Scientist: The target is alpha-D-ribose 1-methylphosphonate 5-triphosphate synthase subunit PhnG, from Actinomycetota.

Target sequence: MTGTATEDTLSREERASLLARALPEELEPLAEETLARKGDPVVLSGPEVGMVMMQVREPVAAERFYLGEVLVTRTEVELGGHRGWCMRLGDDRQAALAAAILDAAAEAPDGADRASVEALCRRVAEREARAARAEWAEIAPTEVRFEELDS

Starting minibinder: SNLSFLEKILLKEFEENGPGTIAFKVVVTVDEDGNVEIEDLQRKSDSPVDPEVIYKQVHILVKIVIN

Predicted structure:
Amino acid sequence: MTGTATEDTLSREERASLLARALPEELEPLAEETLARKGDPVVLSGPEVGMVMMQVREPVAAERFYLGEVLVTRTEVELGGHRGWCMRLGDDRQAALAAAILDAAAEAPDGADRASVEALCRRVAEREARAARAEWAEIAPTEVRFEELDS
Amino acid sequence: SNLSFLEKILLKEFEENGPGTIAFKVVVTVDEDGNVEIEDLQRKSDSPVDPEVIYKQVHILVKIVIN
Repeated sequence: MTGTATEDTLSREERASLLARALPEELEPLAEETLARKGDPVVLSGPEVGMVMMQVREPVAAERFYLGEVLVTRTEVELGGHRGWCMRLGDDRQAALAAAILDAAAEAPDGADRASVEALCRRVAEREARAARAEWAEIAPTEVRFEELDS
Repeated sequence: SNLSFLEKILLKEFEENGPGTIAFKVVVTVDEDGNVEIEDLQRKSDSPVDPEVIYKQVHILVKIVIN
């Protein structure tokens, strides 16, 4: 029902991105609780560590310049007939597995696990928004706000 | 106490698949506009993963890193 798109509901992609950025101590306890209720997952791939090598290609000489390298961890699981996945920075296989399990759990039709997972995701989003507001306050000149709106 | 559920799953994966190493390498080229192009995916020949899944995941992740 497309009408629910006007509600404050995270897309699958938004959820996956926020789970990738969540802290292990946020992910792991919820994943343990979820597994206790839902039973064992099937690990479809990983958890495996990979390397992303970033570079810039110079078009004239066809030379490449390295910008940096990062380790990432990815995994895919199936829990209760629903697939979940994670790719996150670093080499923490357990955190990636926890995130993928929660991604799968949020797909269950009864909605209870989705609500718990989305609550975690909103905490991540709020933490990031708060950090961004603090950074903005240090950069943006605030004296231009002397024309405050009186209500 | 004993191993958590997550630890049991990880132990099982290590016992069945052996010790982990770098399982894949991806080369990413960033242009002057900040566009991300995925090049040169190297992975195990028996990997079940659709390369386009890795491309999408890496594209999302690299944008996070460079922003």

All structures and binding outcomes here are computed predictions rather than measurements.

Would you expect the binder changes L6T and I54E to destabilise the complex?

Colleague: Yes, it is likely much less stable. Binder Leu6 nestles among target residues including Ala31, Leu97 and Ala98. Threonine hydrogen-bonds to target Gln94 but covers less of that patch, and the pose shifts. Binder Ile54 only grazes target Arg74, and glutamate finds no lasting partner. Lost nonpolar packing is a plausible cause, though either change could contribute. The starting design remains the current lead.

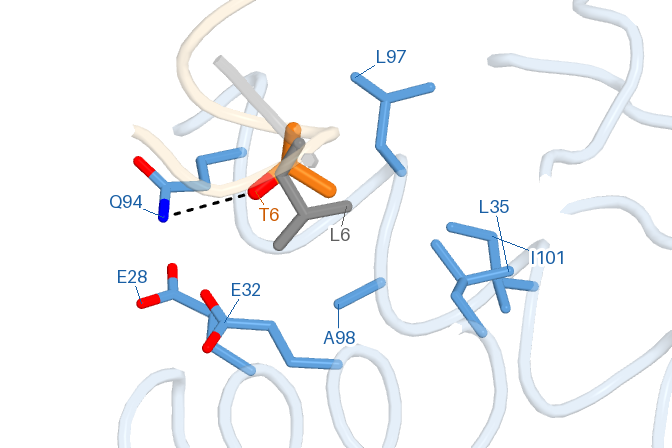
L6T near target Gln94, Leu97 and Ala98, with the old side chain gray, the new one orange and target residues blue. In every panel, a dashed line is a polar contact in that particular model; a bond that most other predictions lack is treated as absent in the text.

Scientist: Are V30T and Q57G together a gain-of-affinity pair?

Colleague: No, predicted affinity falls, so neither is kept. Binder Thr30 adds a backbone hydrogen bond to target Arg57. However, binder Gln57 hydrogen-bonds to target Arg74 and rests against Trp85 and Met87, and glycine gives up nearly all of that, probably outweighing the addition.

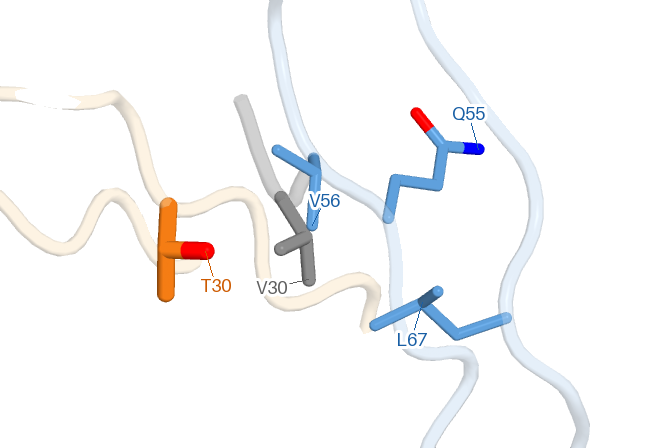
V30T beside target Gln55, Val56 and Leu67.

Scientist: Suppose I say E13R with V28F would impair recognition of the target. True?

Colleague: Not true; predicted recognition improves, and this candidate becomes the current lead. Binder Val28 touches target Val52, whereas phenylalanine reaches Met54, Gln55, Val56 and Leu67. Its backbone partners move along the target strand, from Met53 and Gln55 to Gln55 and Arg57. Binder Arg13 keeps the contact with target Val43 and adds a hydrogen bond to the Gly46 backbone. The ring seems suited to its largely nonpolar surroundings, but the credit cannot be divided.

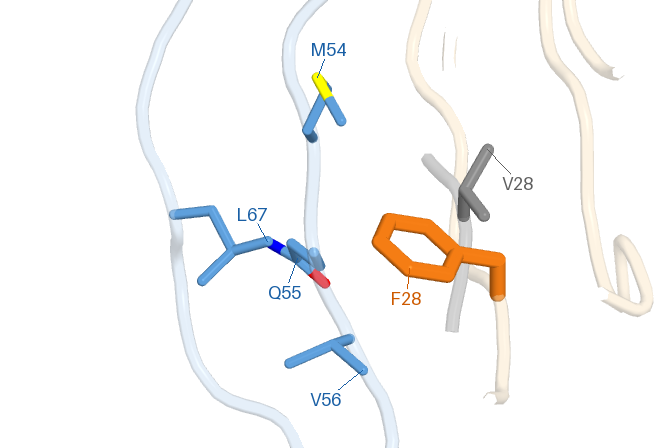
V28F near target Met54, Val56 and Leu67, with the old binder overlaid on the new pose.

Scientist: Should E7Y with I60Y be considered a gain-of-binding variant?

Colleague: No, it is predicted to lose substantial binding and is dropped. Binder position 7 only brushes target Gln94 with either residue. Binder Ile60 lies against target Glu13, Ser17 and Trp85, while tyrosine merely skims Ser17. The larger ring may fit poorly on this face of the binder's second helix.

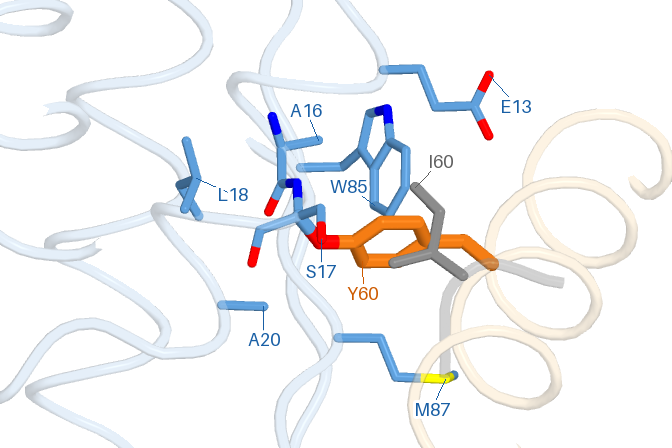
I60Y with target Glu13, Ser17 and Trp85.

Scientist: Would you expect I54Y and K56R to destabilise the complex?

Colleague: Yes, modelled stability drops, and the current lead stays. Binder Tyr54 touches target Arg74, as isoleucine does. Binder Arg56 preserves lysine's contact with target Trp85 and adds a salt bridge to target Glu13. Contacts also rearrange around binder Ile22 and Ala23, but none of this clearly explains the decline.

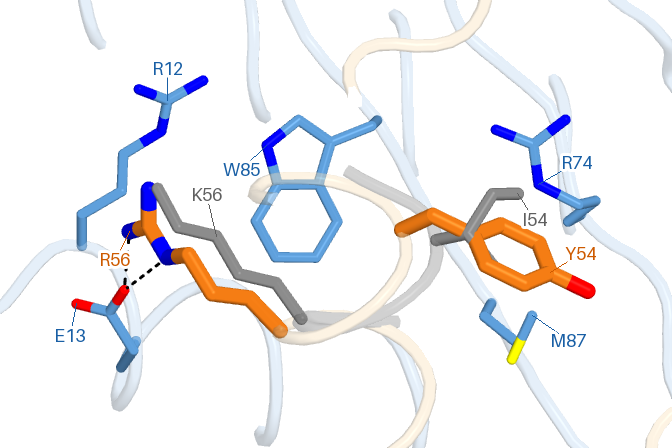
K56R and I54Y near target Glu13, Arg74 and Trp85.

Scientist: Do A23M and I60V bring a gain in affinity?

Colleague: No, predicted affinity is about the same, and neither carries forward. Binder Ala23 hardly reaches target Met51, whereas Met23 pairs with its backbone and contacts target Glu48, Gly50 and Arg74. Yet binder Ile22 surrenders its own Glu48 and Met51 contacts, and shortening binder Ile60 to valine loses target Trp85. Gains and losses may cancel.

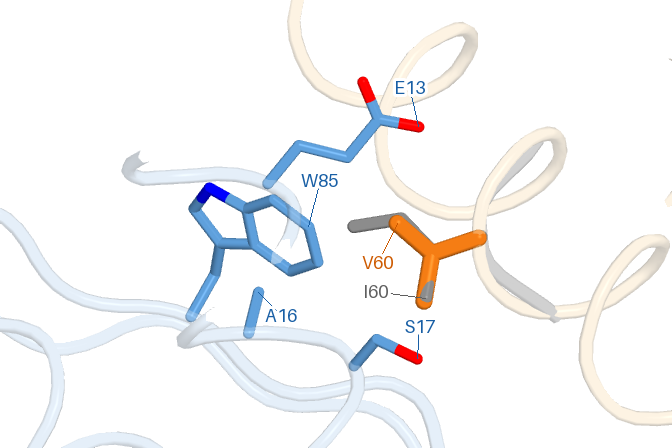
I60V beside target Glu13, Ser17 and Trp85.

Scientist: R13Y with V26E would impair recognition. True or false?

Colleague: True, predicted recognition suffers badly, so both are discarded. Binder Tyr13 touches target Gly46 and Pro47 but lacks arginine's hydrogen bond. Binder Val26 sits against target Met54; glutamate instead forms a salt bridge with target Arg74, and its backbone pairing slips from Met53 and Gln55 to Met51 and Met53. The pose shifts, and the binder's first helix loses some packing. The new charge pair may come at the expense of the wider fit.

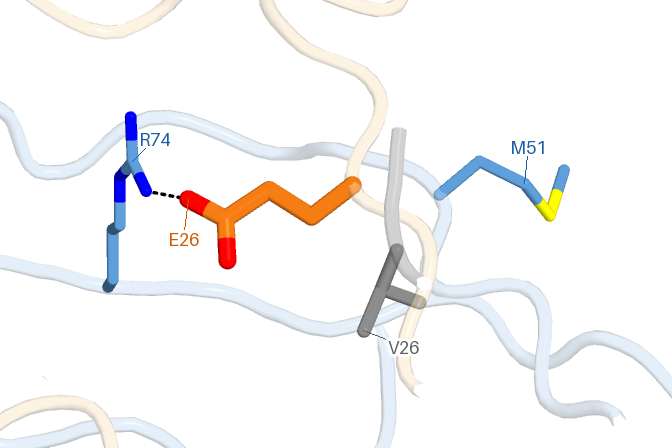
V26E with target Met51 and Arg74, the old binder superimposed on the new pose.

Scientist: Does I9L with V27L count as a gain-of-binding candidate?

Colleague: No, the computed effect is neutral, leaving the current lead in place. Binder Leu9 retains target Pro41 and Leu97 and adds Val43. Binder Leu27 extends beyond target Arg64 to Gln55, Val56 and Arg57. Binder Phe5 and Leu6 give up some packing, which may offset these conservative changes.

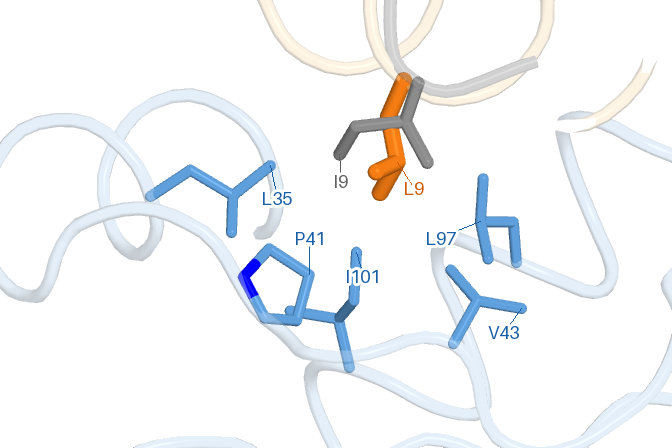
I9L among target Pro41, Val43 and Leu97.

Scientist: Would you expect R13E and F24V to destabilise the complex?

Colleague: No, it is predicted to be far more stable, and this candidate becomes the current lead. Binder position 13 returns to glutamate, keeping target Val43 but losing the bond to Gly46. Binder Val24 keeps the backbone pairing with target Met51 and Met53 and the contact with Val52, while shedding phenylalanine's contacts with Arg74 and Met87. Elsewhere, binder Gly20 pairs with target Val49, and binder Ser45 and Ser47 hydrogen-bond to target Glu48. A smaller, strand-favoring residue may let its surroundings settle closer, although neither change is tested alone.

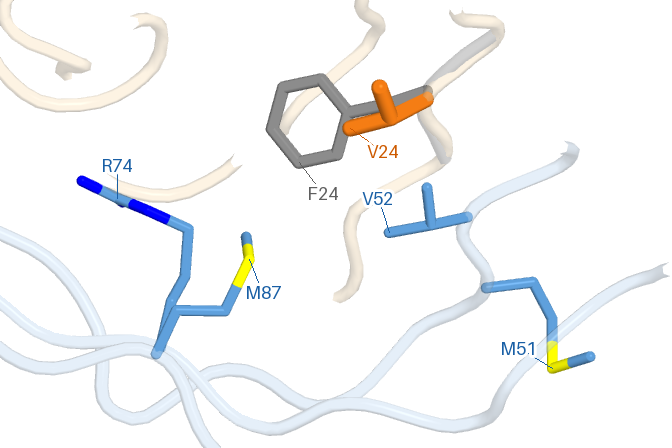
F24V near target Met51, Val52, Arg74 and Met87.

Scientist: Is F5R with E39F a gain-of-affinity combination?

Colleague: No, expected affinity hardly moves, so neither is adopted. Binder Arg5 keeps phenylalanine's contacts with target Leu35 and Ala36, perhaps through its hydrocarbon stem, and the backbone bond to Glu32 survives. Binder Phe39 still leans on target Arg57 without glutamate's salt bridge, suggesting that bridge is dispensable here.

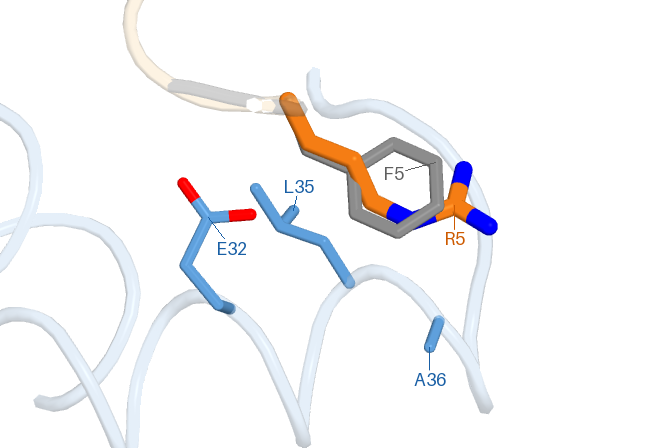
F5R beside target Glu32, Leu35 and Ala36.

Scientist: Is it true that V24I with V53I would impair recognition?

Colleague: Not true; modelled recognition holds steady, and the current lead stays. Binder Ile24 makes the same contacts as valine, while Ile53 adds target Arg83 to Glu76 and Trp85. Both sites appear to tolerate a slightly larger branched side chain.

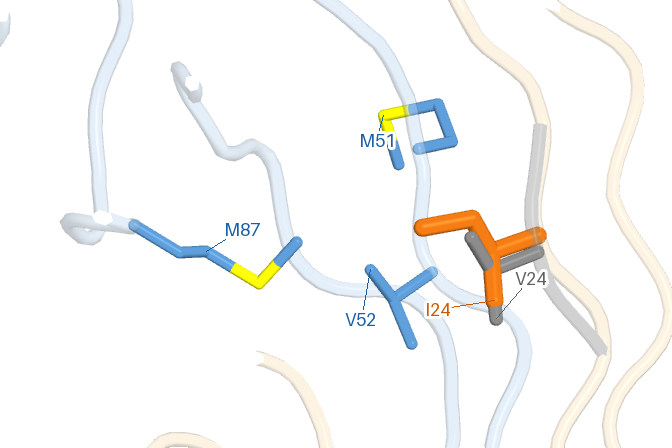
V24I with target Met51, Val52 and Met87.

Scientist: Should L6N with L10S be considered a gain-of-binding variant?

Colleague: No, predicted binding falls sharply, and the leucines stay. Binder Leu6 fills the patch around target Ala31, Leu35, Leu97 and Ala98, and binder Leu10 meets target Pro47, Arg93, Gln94 and Leu97. Asparagine holds no consistent contact, and serine only grazes target Glu69. Neighboring binder Phe5 loses contacts too. These smaller polar residues apparently cannot anchor the first helix.

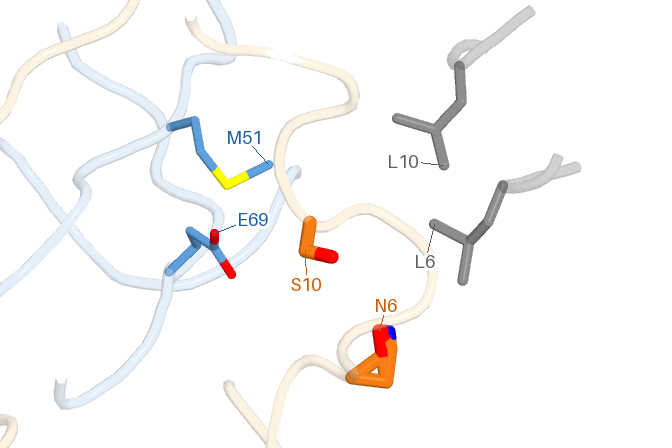
L6N and L10S with target Met51 and Glu69, the old binder overlaid on the new pose.

Scientist: Would L10E and V53K be expected to destabilise the complex?

Colleague: Yes, the predicted destabilisation is large, and both are rejected. Binder Glu10 hydrogen-bonds to target Gln94 but loses leucine's contacts with Pro47 and Leu97. Binder Lys53 remains beside target Glu76 without forming a salt bridge, and loses valine's contact with Trp85. Both changes sacrifice nonpolar packing, which probably accounts for the loss.

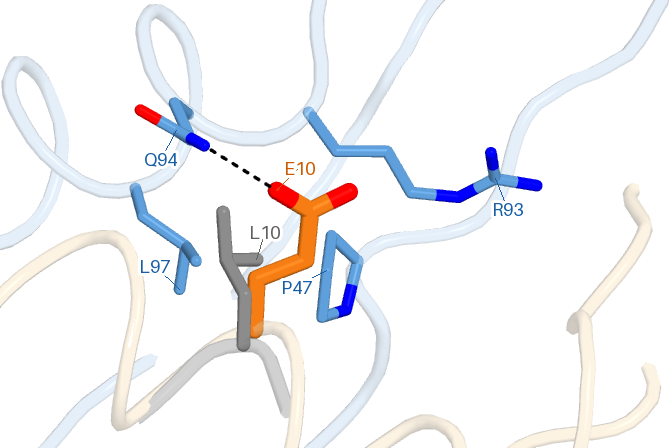
L10E among target Pro47, Arg93, Gln94 and Leu97.

Scientist: Do V27T and I54F raise affinity?

Colleague: No, computed affinity is essentially level, so neither is retained. Binder Thr27 keeps target Arg64 and adds a hydrogen bond to Gln55. Binder Phe54 keeps target Arg74 and also reaches Met87. The extra contacts bring no evident benefit.

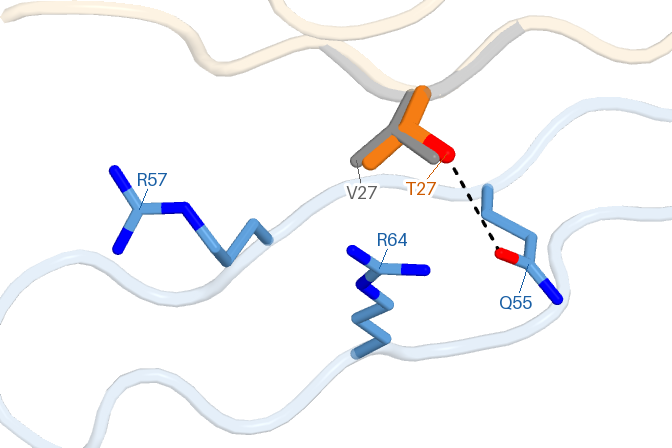
V27T near target Gln55, Arg57 and Arg64.

Scientist: S47D with I64E would impair recognition. True?

Colleague: True, predicted recognition is much poorer, and the current lead stands. Binder Asp47 forms a salt bridge with target Arg74, but gives up serine's hydrogen bonds to target Glu48 and the Gly46 backbone. Binder Glu64 touches target Arg21, as isoleucine does, and adds a salt bridge to it. These bridges may not repay the lost loop contacts and the cost of stripping water from charged groups.

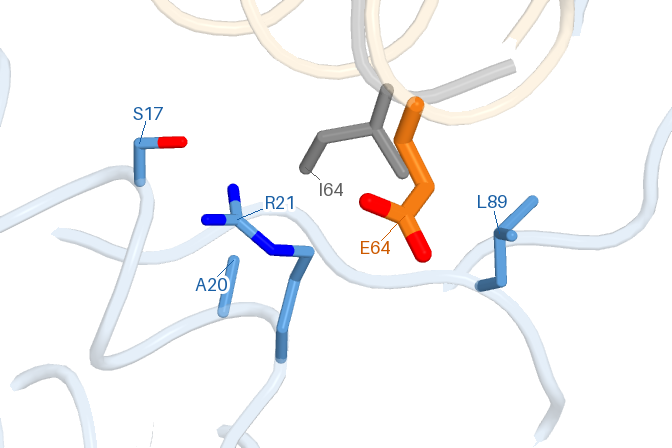
I64E beside target Ser17, Ala20, Arg21 and Leu89.

Scientist: Should L6E with V58E count as a gain-of-binding candidate?

Colleague: No, predicted binding is far weaker, and the candidate is set aside. It has no reliable pose, so its contacts are unknown. In the current lead, binder Leu6 occupies a largely nonpolar patch and binder Val58 rests on target Met87. Burying a charge at either site is plausibly costly.

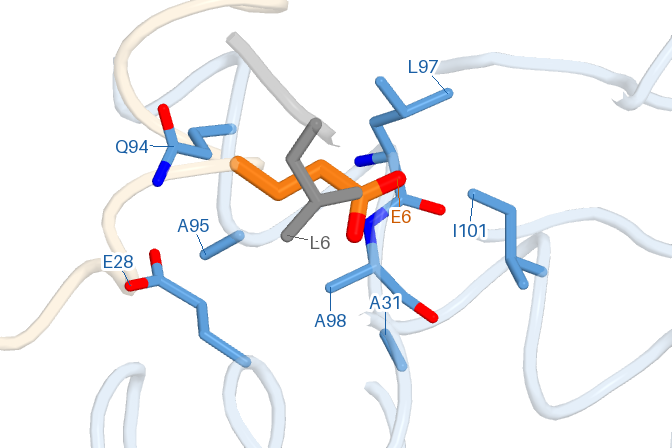
L6E near target Ala31, Leu97 and Ala98, with the variant placed on the earlier design's pose.

Scientist: Which design comes out best overall?

Colleague: The one carrying F24V and V28F, with binder position 13 back at glutamate. It is predicted to bind far better than the start, and its interface is modelled with confidence.

Its sequence: SNLSFLEKILLKEFEENGPGTIAVKVVFTVDEDGNVEIEDLQRKSDSPVDPEVIYKQVHILVKIVIN

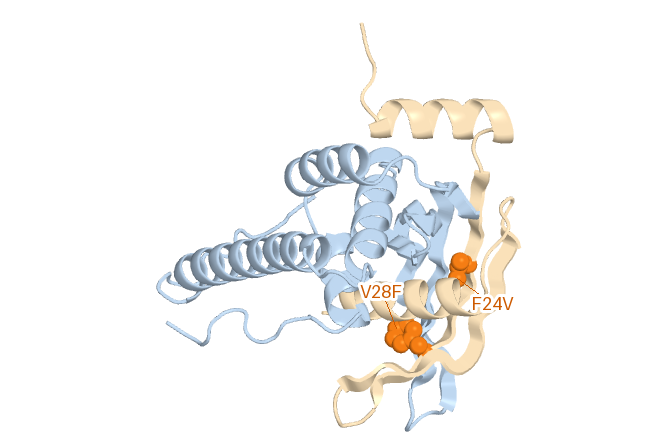
The whole final complex, with the target pale blue, the binder pale orange and side chains that differ from the start as orange spheres.

Scientist: What does this target want from a binder?

Colleague: The predictions favor a binder strand whose positions 20, 22, 24, 26 and 28 pair with the target backbone from Val49 to Arg57. The best combination has a compact branched residue at 24, valine at 26, and phenylalanine at 28 against target Met54, Val56 and Leu67.

On the binder's first helix, they favor leucines at 6 and 10, covering the surface around target Leu97. On the second, they favor Gln57 hydrogen-bonding to target Arg74, with aliphatic residues at binder positions 53, 58, 60 and 64. Binder Leu61 and Val65 also pack around target Leu89, though neither is varied, and binder Ser47 ties a loop to target Gly46 and Glu48. Binder positions 5, 9, 27 and 39 look more tolerant.

Because the changes come in pairs, these individual preferences are inferences. Overall, the predictions argue against polar or charged replacements for the leucine anchors, glycine at binder position 57, a bulky ring at 60, and salt bridges gained by giving up existing packing or hydrogen bonds.